# Interface mutations in a minibinder against deoxycytidylate deaminase

A loop proline, set between an arginine and an aspartate, was the most distinctive residue of this site on deoxycytidylate deaminase, the enzyme that converts dCMP to dUMP. The site also took in several strands and a helix bearing acidic side chains. The binder was a helical design of 64 residues.

Target sequence: MTELKRDQAWWDRHFLGVAKAVANASKDPSTKIGAIIVRPDRSEVSQGYNGFPKGIADTAERLNDRDQKLELVIHGEENALLKAHENVSGCTMYVWPLFSCAKCALKIIQSGITRVVSPPATQERWKASYEKAMALYDEAGVAYTFIEGEI

Starting binder sequence: RRRWDLELRVMADQITVESSRENFEKRAKTSGDSKTLKLLKRILKKKQKKFKKALKAYEKELAQ

Predicted complex (target, then binder):
């Protein structure tokens, strides 16, 4: 008896590819972040990319001025959480191309998401924030999986 | 539906156990930090207990 089955690694790579596609909608000139929240049965809850909130104009001045941009930007992870209109306990969040910063990790923990998937947390400039995020996830019992290789 | 909700909970807990075990095993191979390893092992055991409880609840529902 033969049944076509895809393992968790196949689905993780698939949904990380969806998060990569979501990132393309971002207008951020430096880093485009995409996130998707998925139920255990692999149905989608929501998507989010980094950008200014609805109702705040995406002017070139704001986008190209780092201080103004950082003051106004909502992270892709945060937008995915805000657009989820249901309890996300037990869901998985996929984020591309970066792992969680410490502040997003706190919000992800509070939301009830139990698993986070991203490319490896290897960027040296963010090492301290990634280490803090991993420590927070470890304490809270949120699992995280790094998907190696090209998406 | 209660049966569907229980099944989703079992699926979520199984995924979390698998991920937590992988995380523990990777850190055990690369870290000498005994505090971190004790924490990760405690988390893994806690997730395993939660999974077993969820599975029992689901199996009880199926028997009705």
């Amino acid at each position: 008896m033969t049944e076509l089955k895809r393992d968790q690694a196949w689905w993780d790579r698939h949904f990380l590819g969806v998060a990569k596609a979501v990132a393309n909608a971002s207008k951020d000139p430096s880093t485009k972040i995409g996130a998707i929240i998925v139920r255990p049965d692999r149905s989608e809850v929501s998507q989010g990319y980094n950008g200014f909130p609805k109702g705040i104009a995406d002017t070139a001045e704001r986008l190209n001025d780092r201080d103004q941009k950082l003051e106004l930007v909502i992270h892709g992870e945060e937008n995915a959480l805000l657009k989820a209109h249901e309890n996300v306990s037990g869901c998985t969040m996929y984020v591309w191309p970066l792992f969680s910063c410490a502040k997003c990790a706190l919000k992800i923990i509070q939301s009830g998401i139990t698993r986070v998937v991203s490319p490896p947390a290897t960027q040296e400039r963010w090492k301290a924030s990634y280490e803090k995020a991993m420590a927070l996830y470890d304490e809270a019992g949120v699992a995280y999986t790094f998907i190696e290789g090209e998406i | 539906r209660r049966r569907w909700d229980l099944e989703l909970r079992v699926m979520a807990d199984q995924i979390t156990v698998e991920s937590s075990r992988e995380n523990f095993e990777k850190r055990a191979k690369t870290s000498g930090d005994s505090k971190t390893l004790k924490l990760l092992k405690r988390i893994l055991k806690k997730k395993q207990k939660k999974f077993k409880k969820a599975l029992k609840a689901y199996e009880k529902e199926l028997a009705q």

All structures and binding effects described here were computed, and none was measured. Each mutant was compared with the parent sequence, meaning the best design up to that point, and its mutations were carried forward only if it ranked better.

## Side chains on both binder helices

The first mutant combined Leu8→Ile in binder helix 1 with Leu39→Met and Leu40→Phe in helix 2. The starting design could not be placed reliably on the target, so these leucines had no assignable partners. The mutant ranked worse. Its placement was also uncertain, leaving no contacts to explain the result.

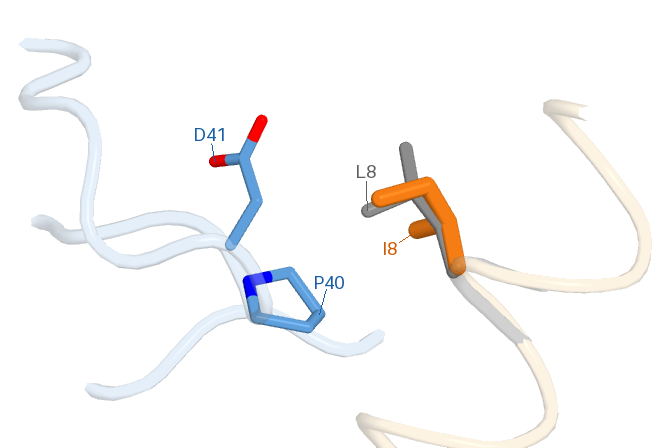
Binder Leu8→Ile is shown near target Pro40 and Asp41, with the old side chain in gray, the new one in orange and target residues in blue. These views use one predicted model apiece and draw its polar contacts as dashes; only those that persist from model to model count as bonds in the text.

Lys26→Tyr replaced a helix 1 lysine that likewise had no defined partner. The predicted effect was large and positive, and this mutant became the parent sequence. The binder now took up a definite position, with Tyr26 against target Phe146. An aromatic ring probably gave that phenylalanine a broader, more rigid partner than a flexible, charged lysine could.

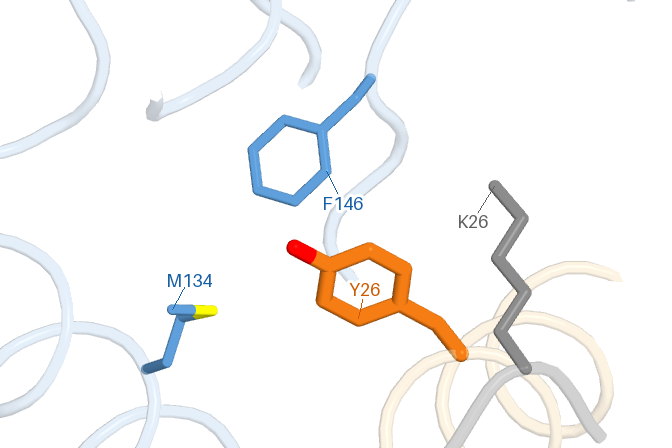
Binder Lys26→Tyr is shown with target Met134 and Phe146.

Ser31→Ala and Leu40→Tyr changed a binder serine that grazed target Glu131 and a leucine that rested on target Asp138. The pair underperformed badly in silico, and the binder no longer had a dependable placement. Tyrosine may have been too bulky beside the acidic helix, although neither mutation was tried alone.

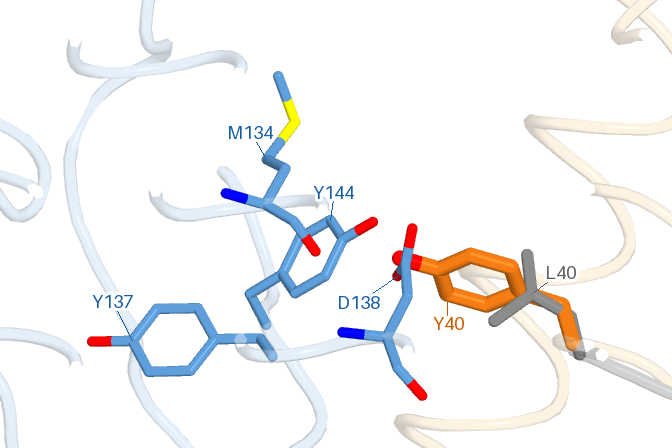
Binder Leu40→Tyr is overlaid on the parent's pose, beside target Met134, Tyr137, Asp138 and Tyr144.

## Target Arg115, the loops and the acidic helix

Ser19→Leu removed a helix 1 hydroxyl that hydrogen-bonded to target Arg115. The result was a far poorer predicted binder, with no reliable complex. A branched leucine plausibly needed more room than was available against the target's strands.

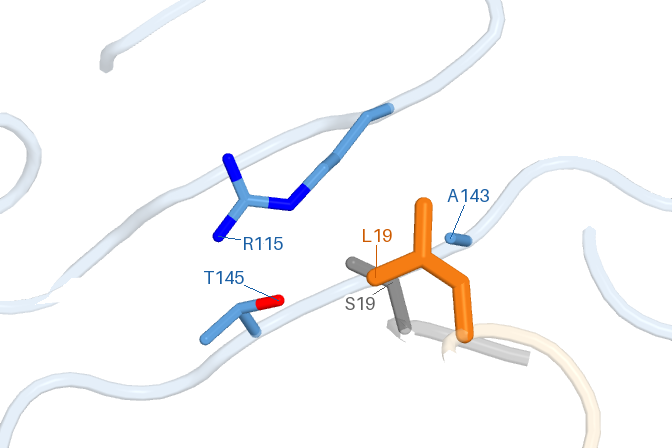
Binder Ser19→Leu appears with target Arg115, Ala143 and Thr145.

In helix 2, Ile43→Glu came with Lys47→Arg. The isoleucine had lain against target Gly141, and the lysine had hydrogen-bonded to that glycine's backbone. This mutant ranked worse. Both interactions survived with the new residues, so the contacts did not explain the decline. One possibility was repulsion between the added glutamate and target Asp138 and Glu139.

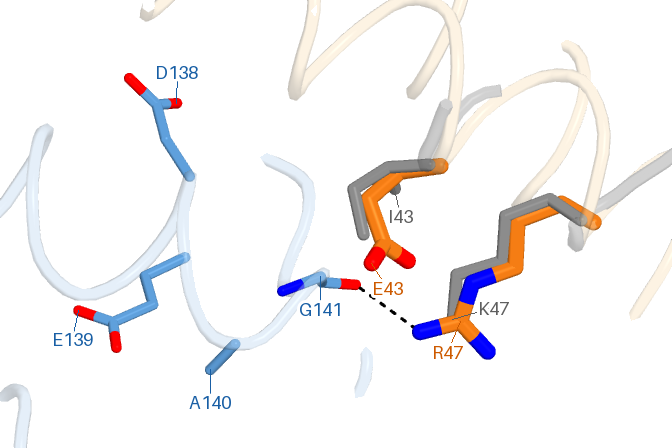
Binder Ile43→Glu and Lys47→Arg are drawn with target Asp138, Glu139, Ala140 and Gly141.

Ala12→Val enlarged a helix 1 residue that nestled against target Pro40 and Gly90. The predicted effect was strongly negative. No trustworthy binding mode remained, suggesting that a side chain branching so near the backbone did not fit where a methyl group had.

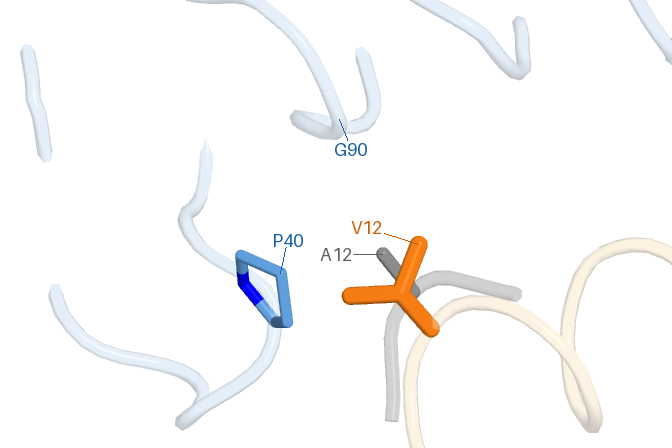
Binder Ala12→Val is shown beside target Pro40 and Gly90.

Ser20→Asp, Arg27→Met and Lys47→Glu were made together. Binder Ser20 had brushed target Ala143, and Lys47 had bonded to the target's Gly141 backbone. Binder Arg27 had formed salt bridges with target Glu131 and Asp138 and a hydrogen bond to Tyr144. The mutant ranked far worse and lost its defined position. Removing two positive charges and adding two negative ones probably suited this acidic surface poorly, though no single mutation could be blamed.

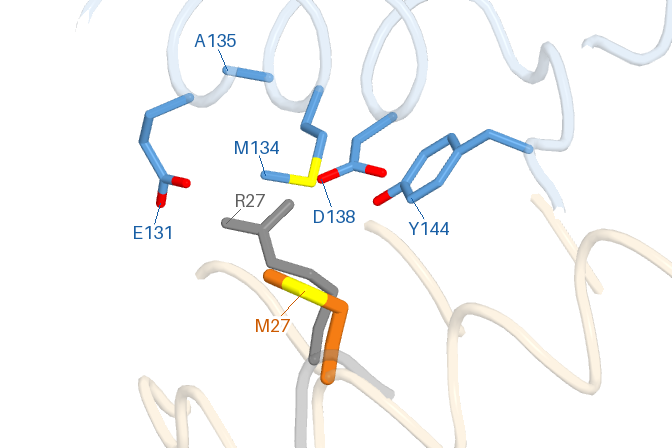
Binder Arg27→Met is overlaid on the parent's pose, with target Glu131, Met134, Ala135, Asp138 and Tyr144.

Ser19→Ala again replaced the binder serine that hydrogen-bonded to target Arg115. It outperformed the parent sequence in silico and was carried forward. Ala19 sat against Arg115, and binder Leu8 gained contact with target Pro40. Given the leucine result, small size seemed to matter more here than the hydrogen bond, and alanine's preference for helices may also have helped.

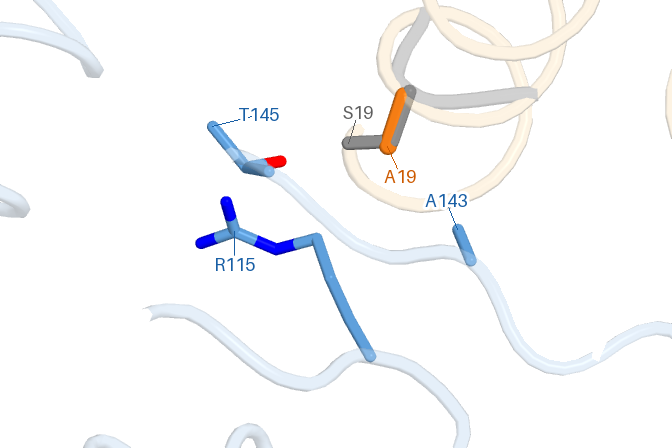
Binder Ser19→Ala appears with target Arg115, Ala143 and Thr145.

## Helix 1 along target Pro40, Asp41 and Tyr144

Leu8→Gln put an amide where the binder's leucine had touched target Pro40 and Asp41. The predicted effect was neutral, and the parent sequence was kept. The glutamine lay against Asp41 and hydrogen-bonded to its backbone and side chain. Meanwhile, binder Trp4 lost contact with target Asp41 and binder Asn23 with target Ala143, so gains and losses may have cancelled.

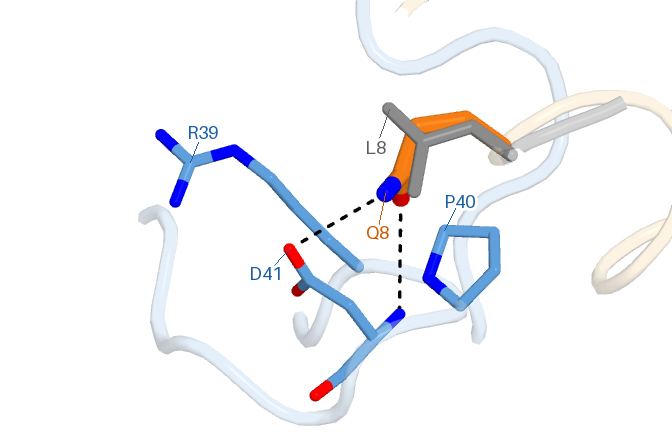
Binder Leu8→Gln is drawn with target Arg39, Pro40 and Asp41.

Another mutant carried Met11→Leu, Thr16→Val and Ser20→Trp. The methionine had rested on target Pro40 and Asp41, while the threonine and serine had only skimmed target Thr114 and Ala143, respectively. It was a much poorer predicted binder.

Binder Trp20 spread over target Asp138, Gly141, Val142 and Ala143 and bonded to the Gly141 backbone, and binder Ile43 reached Asp138. However, binder Leu11 and Val16 made only glancing contact, and Trp4, Ala12 and Asn23 parted from target Asp41, Gly90 and Ala143, respectively. The large indole may have levered helix 1 away despite making contacts of its own.

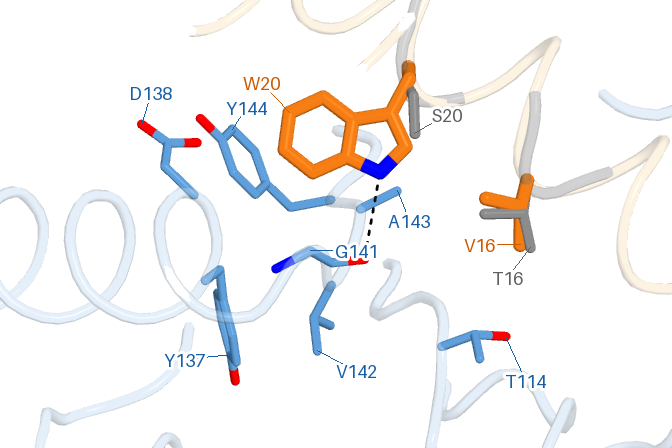
Binder Ser20→Trp and Thr16→Val are shown with target residues including Thr114, Asp138, Gly141, Val142 and Ala143.

Met11→Leu was then made alone, at the position covering target Pro40 and Asp41. It ranked about level with the parent sequence and was not adopted. Leucine kept both contacts, although binder Trp4 lost target Asp41 and binder Leu8 lost target Pro40. Either hydrophobic side chain apparently served, making this mutation an unlikely sole cause of the preceding drop.

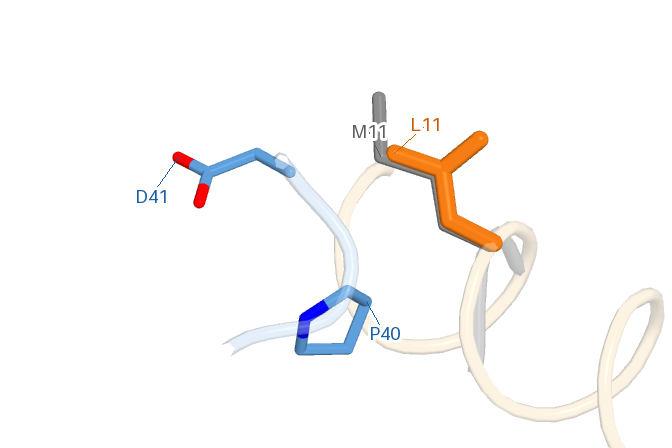
Binder Met11→Leu is shown beside target Pro40 and Asp41.

Thr16→Leu was paired with Asn23→Phe. The binder's threonine had grazed target Thr114, whereas its asparagine had lain against target Ala143 and Tyr144 and hydrogen-bonded to the Tyr144 backbone. The pair underperformed by a wide margin in silico, and no reliable placement was found. Phenylalanine could not supply that hydrogen bond and may have crowded the strand, but the leucine could also have contributed.

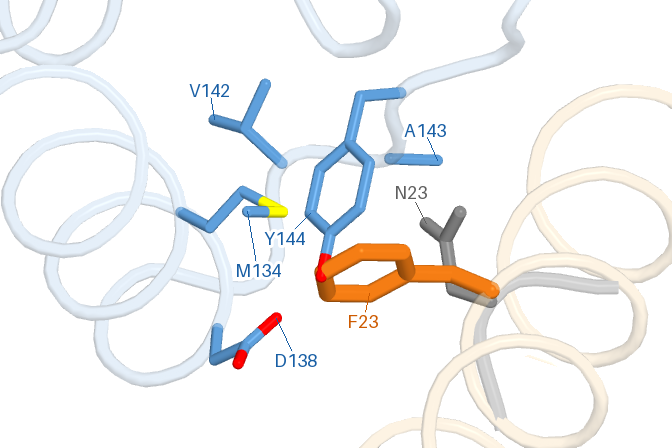
Binder Asn23→Phe is overlaid on the parent's pose, near target Met134, Asp138, Val142, Ala143 and Tyr144.

Asn23→Ala trimmed the same binder residue, removing the amide that met the target's Tyr144 backbone. This single mutation ranked far worse. Alanine still touched Tyr144, but the hydrogen bond and the Ala143 contact were gone, as was the contact between binder Trp4 and target Asp41. Since alanine added no bulk, the asparagine's own interactions appeared to be important.

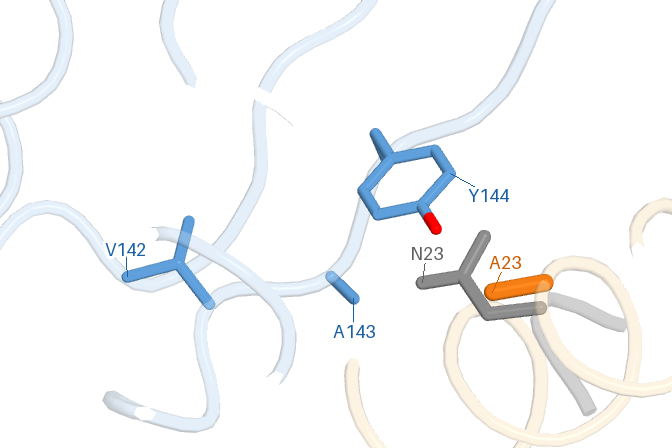
Binder Asn23→Ala appears with target Val142, Ala143 and Tyr144.

Ala12→Phe placed a ring where the binder's methyl group had met target Pro40 and Gly90. The predicted effect was negative. Phe12 contacted target Pro40 and Thr114, and the interface rearranged. Binder Ile15, Tyr26 and Leu39 gained target Gln8, Met134 and Glu139, respectively, but binder Met11 and Ile15 left Pro40, and Met11 also left Asp41. Unlike valine, the ring was accommodated, apparently at the cost of the fit around the proline loop.

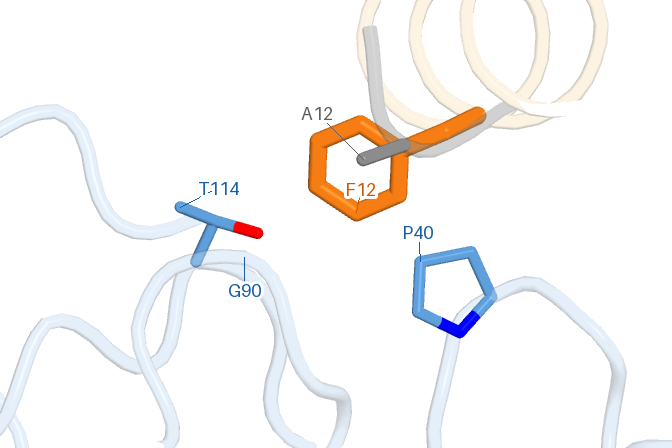
Binder Ala12→Phe is drawn with target Pro40, Gly90 and Thr114.

## Across the site from target Gly141 to Asp41

Lys47→Thr shortened the helix 2 residue that touched target Gly141 and hydrogen-bonded to its backbone. The mutant was a poorer predicted binder. Threonine made no lasting contact with the target, probably because it lacked lysine's reach.

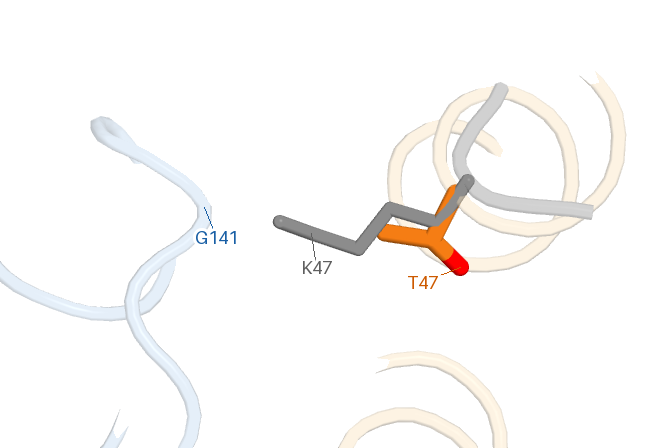
Binder Lys47→Thr is shown with target Gly141.

Leu8→Asn and Asn23→Phe replaced the binder leucine at target Pro40 and Asp41 and the asparagine at target Ala143 and Tyr144. The combination ranked far worse, with no well-defined complex. The mutations were not separated, but the result agreed with the earlier mutants lacking Asn23.

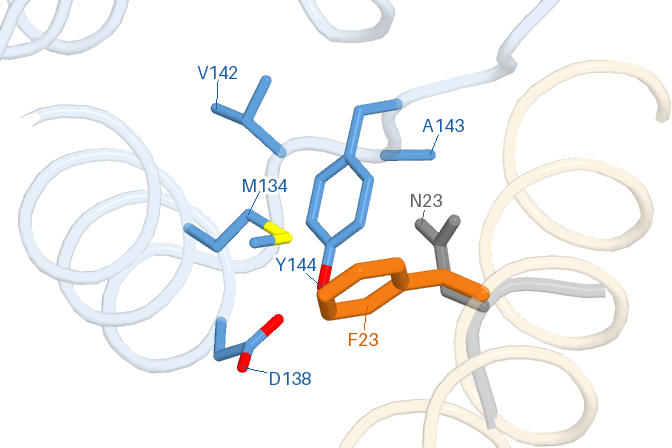
Binder Asn23→Phe from this mutant is overlaid on the parent's pose, with target Met134, Asp138, Val142, Ala143 and Tyr144.

Ala19→Lys introduced a long, charged side chain where the binder's alanine had rested on target Arg115. The predicted effect was large and negative, and the binder's position became uncertain. Crowding was a likely cause, as with leucine here, and repulsion from the arginine may have added to it.

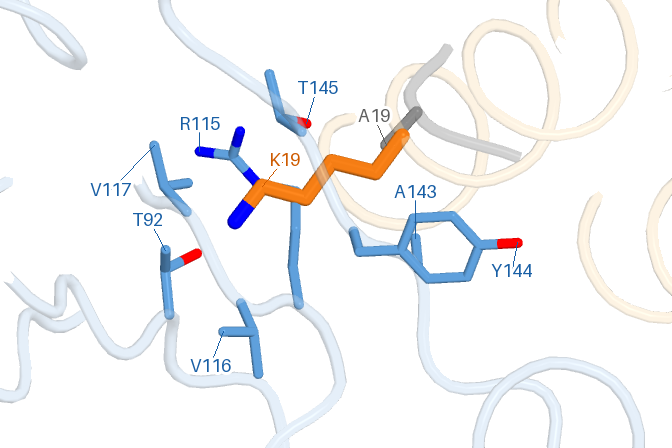
Binder Ala19→Lys is overlaid on the parent's pose, among target residues including Thr92, Arg115, Val117, Ala143 and Thr145.

Ser34→Pro and Ile43→Val both lay in helix 2, where the serine had no persistent target partner and the isoleucine touched target Gly141. This mutant ranked better and became the parent sequence. Val43 kept the glycine contact and Pro34 gained none, so the contacts offered no explanation. Proline might have stiffened the early part of the helix, or valine might have fitted more easily.

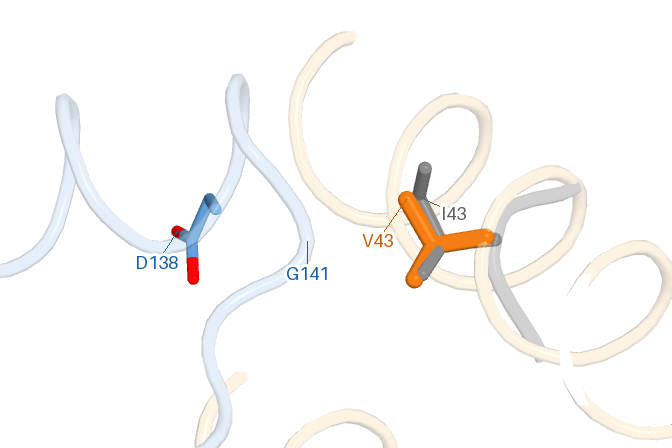
Binder Ile43→Val appears beside target Asp138 and Gly141.

Leu8→Gln, Thr16→Val and Ser20→Thr were combined in helix 1. The leucine had covered target Pro40 and Asp41, while the threonine and serine had lightly touched target Thr114 and Ala143, respectively. The mutant outperformed the parent sequence in silico, and all three mutations were kept.

Binder Gln8 lay against target Asp41 and bonded to its backbone, Val16 settled onto target Thr114, and Thr20 still only brushed target Ala143. Binder Trp4, Ile15 and Asn23 lost contact with target Asp41, Pro40 and Ala143, respectively. Closer packing at position 16 may have helped, but valine there had also appeared in a much poorer mutant and glutamine alone had been neutral, so the gain could be assigned only to the combination.

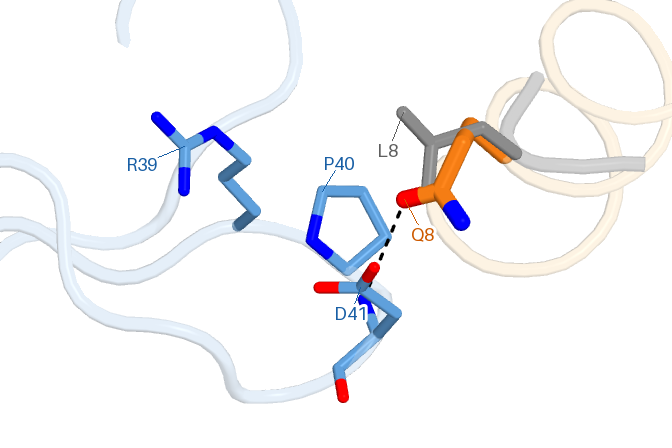
Binder Leu8→Gln from this mutant is drawn with target Arg39, Pro40 and Asp41.

## The whole interface

That mutant was the best design overall. It ranked far better than the start and had a confidently predicted interface, carrying Leu8→Gln, Thr16→Val, Ser19→Ala, Ser20→Thr, Lys26→Tyr, Ser34→Pro and Ile43→Val.

Final binder sequence: RRRWDLEQRVMADQIVVEATRENFEYRAKTSGDPKTLKLLKRVLKKKQKKFKKALKAYEKELAQ

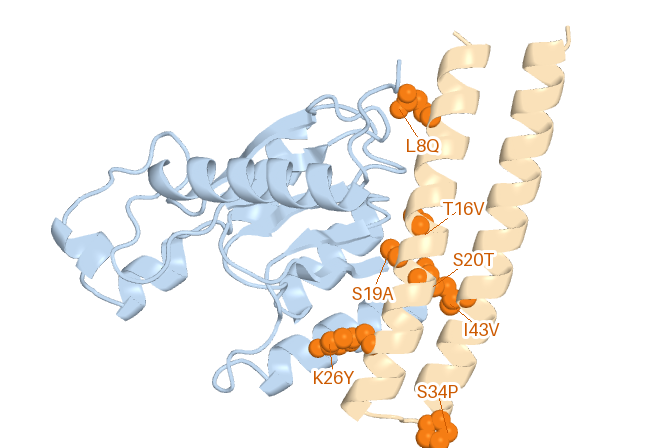
The whole final complex is shown with the target in pale blue, the binder in pale orange and side chains that differ from the start as orange spheres.

The predictions favored an interface carried mainly by binder helix 1. Single mutations gave the clearest support to tyrosine at 26 against target Phe146, asparagine at 23 for the target's Tyr144 backbone, and small alanines at 12 and 19, facing target Pro40 and Arg115. Binder position 11 accepted methionine or leucine, and position 8 leucine or glutamine. Valine at 16 and threonine at 20 were supported only in combination, as were proline at 34 and valine at 43.

On the acidic side of the site, the favored design kept long, positive side chains: Arg27 paired with target Glu131 and Asp138, and Lys47 reached the target's Gly141 backbone. Binder Leu39 and Leu40 lay against the acidic helix. The predictions disfavored enlarging binder positions 12 or 19, replacing Asn23 and shortening Lys47. Less directly, the combined mutants argued against bulky aromatics at 20 or 40 and against added negative charge facing target Asp138 and its neighbors.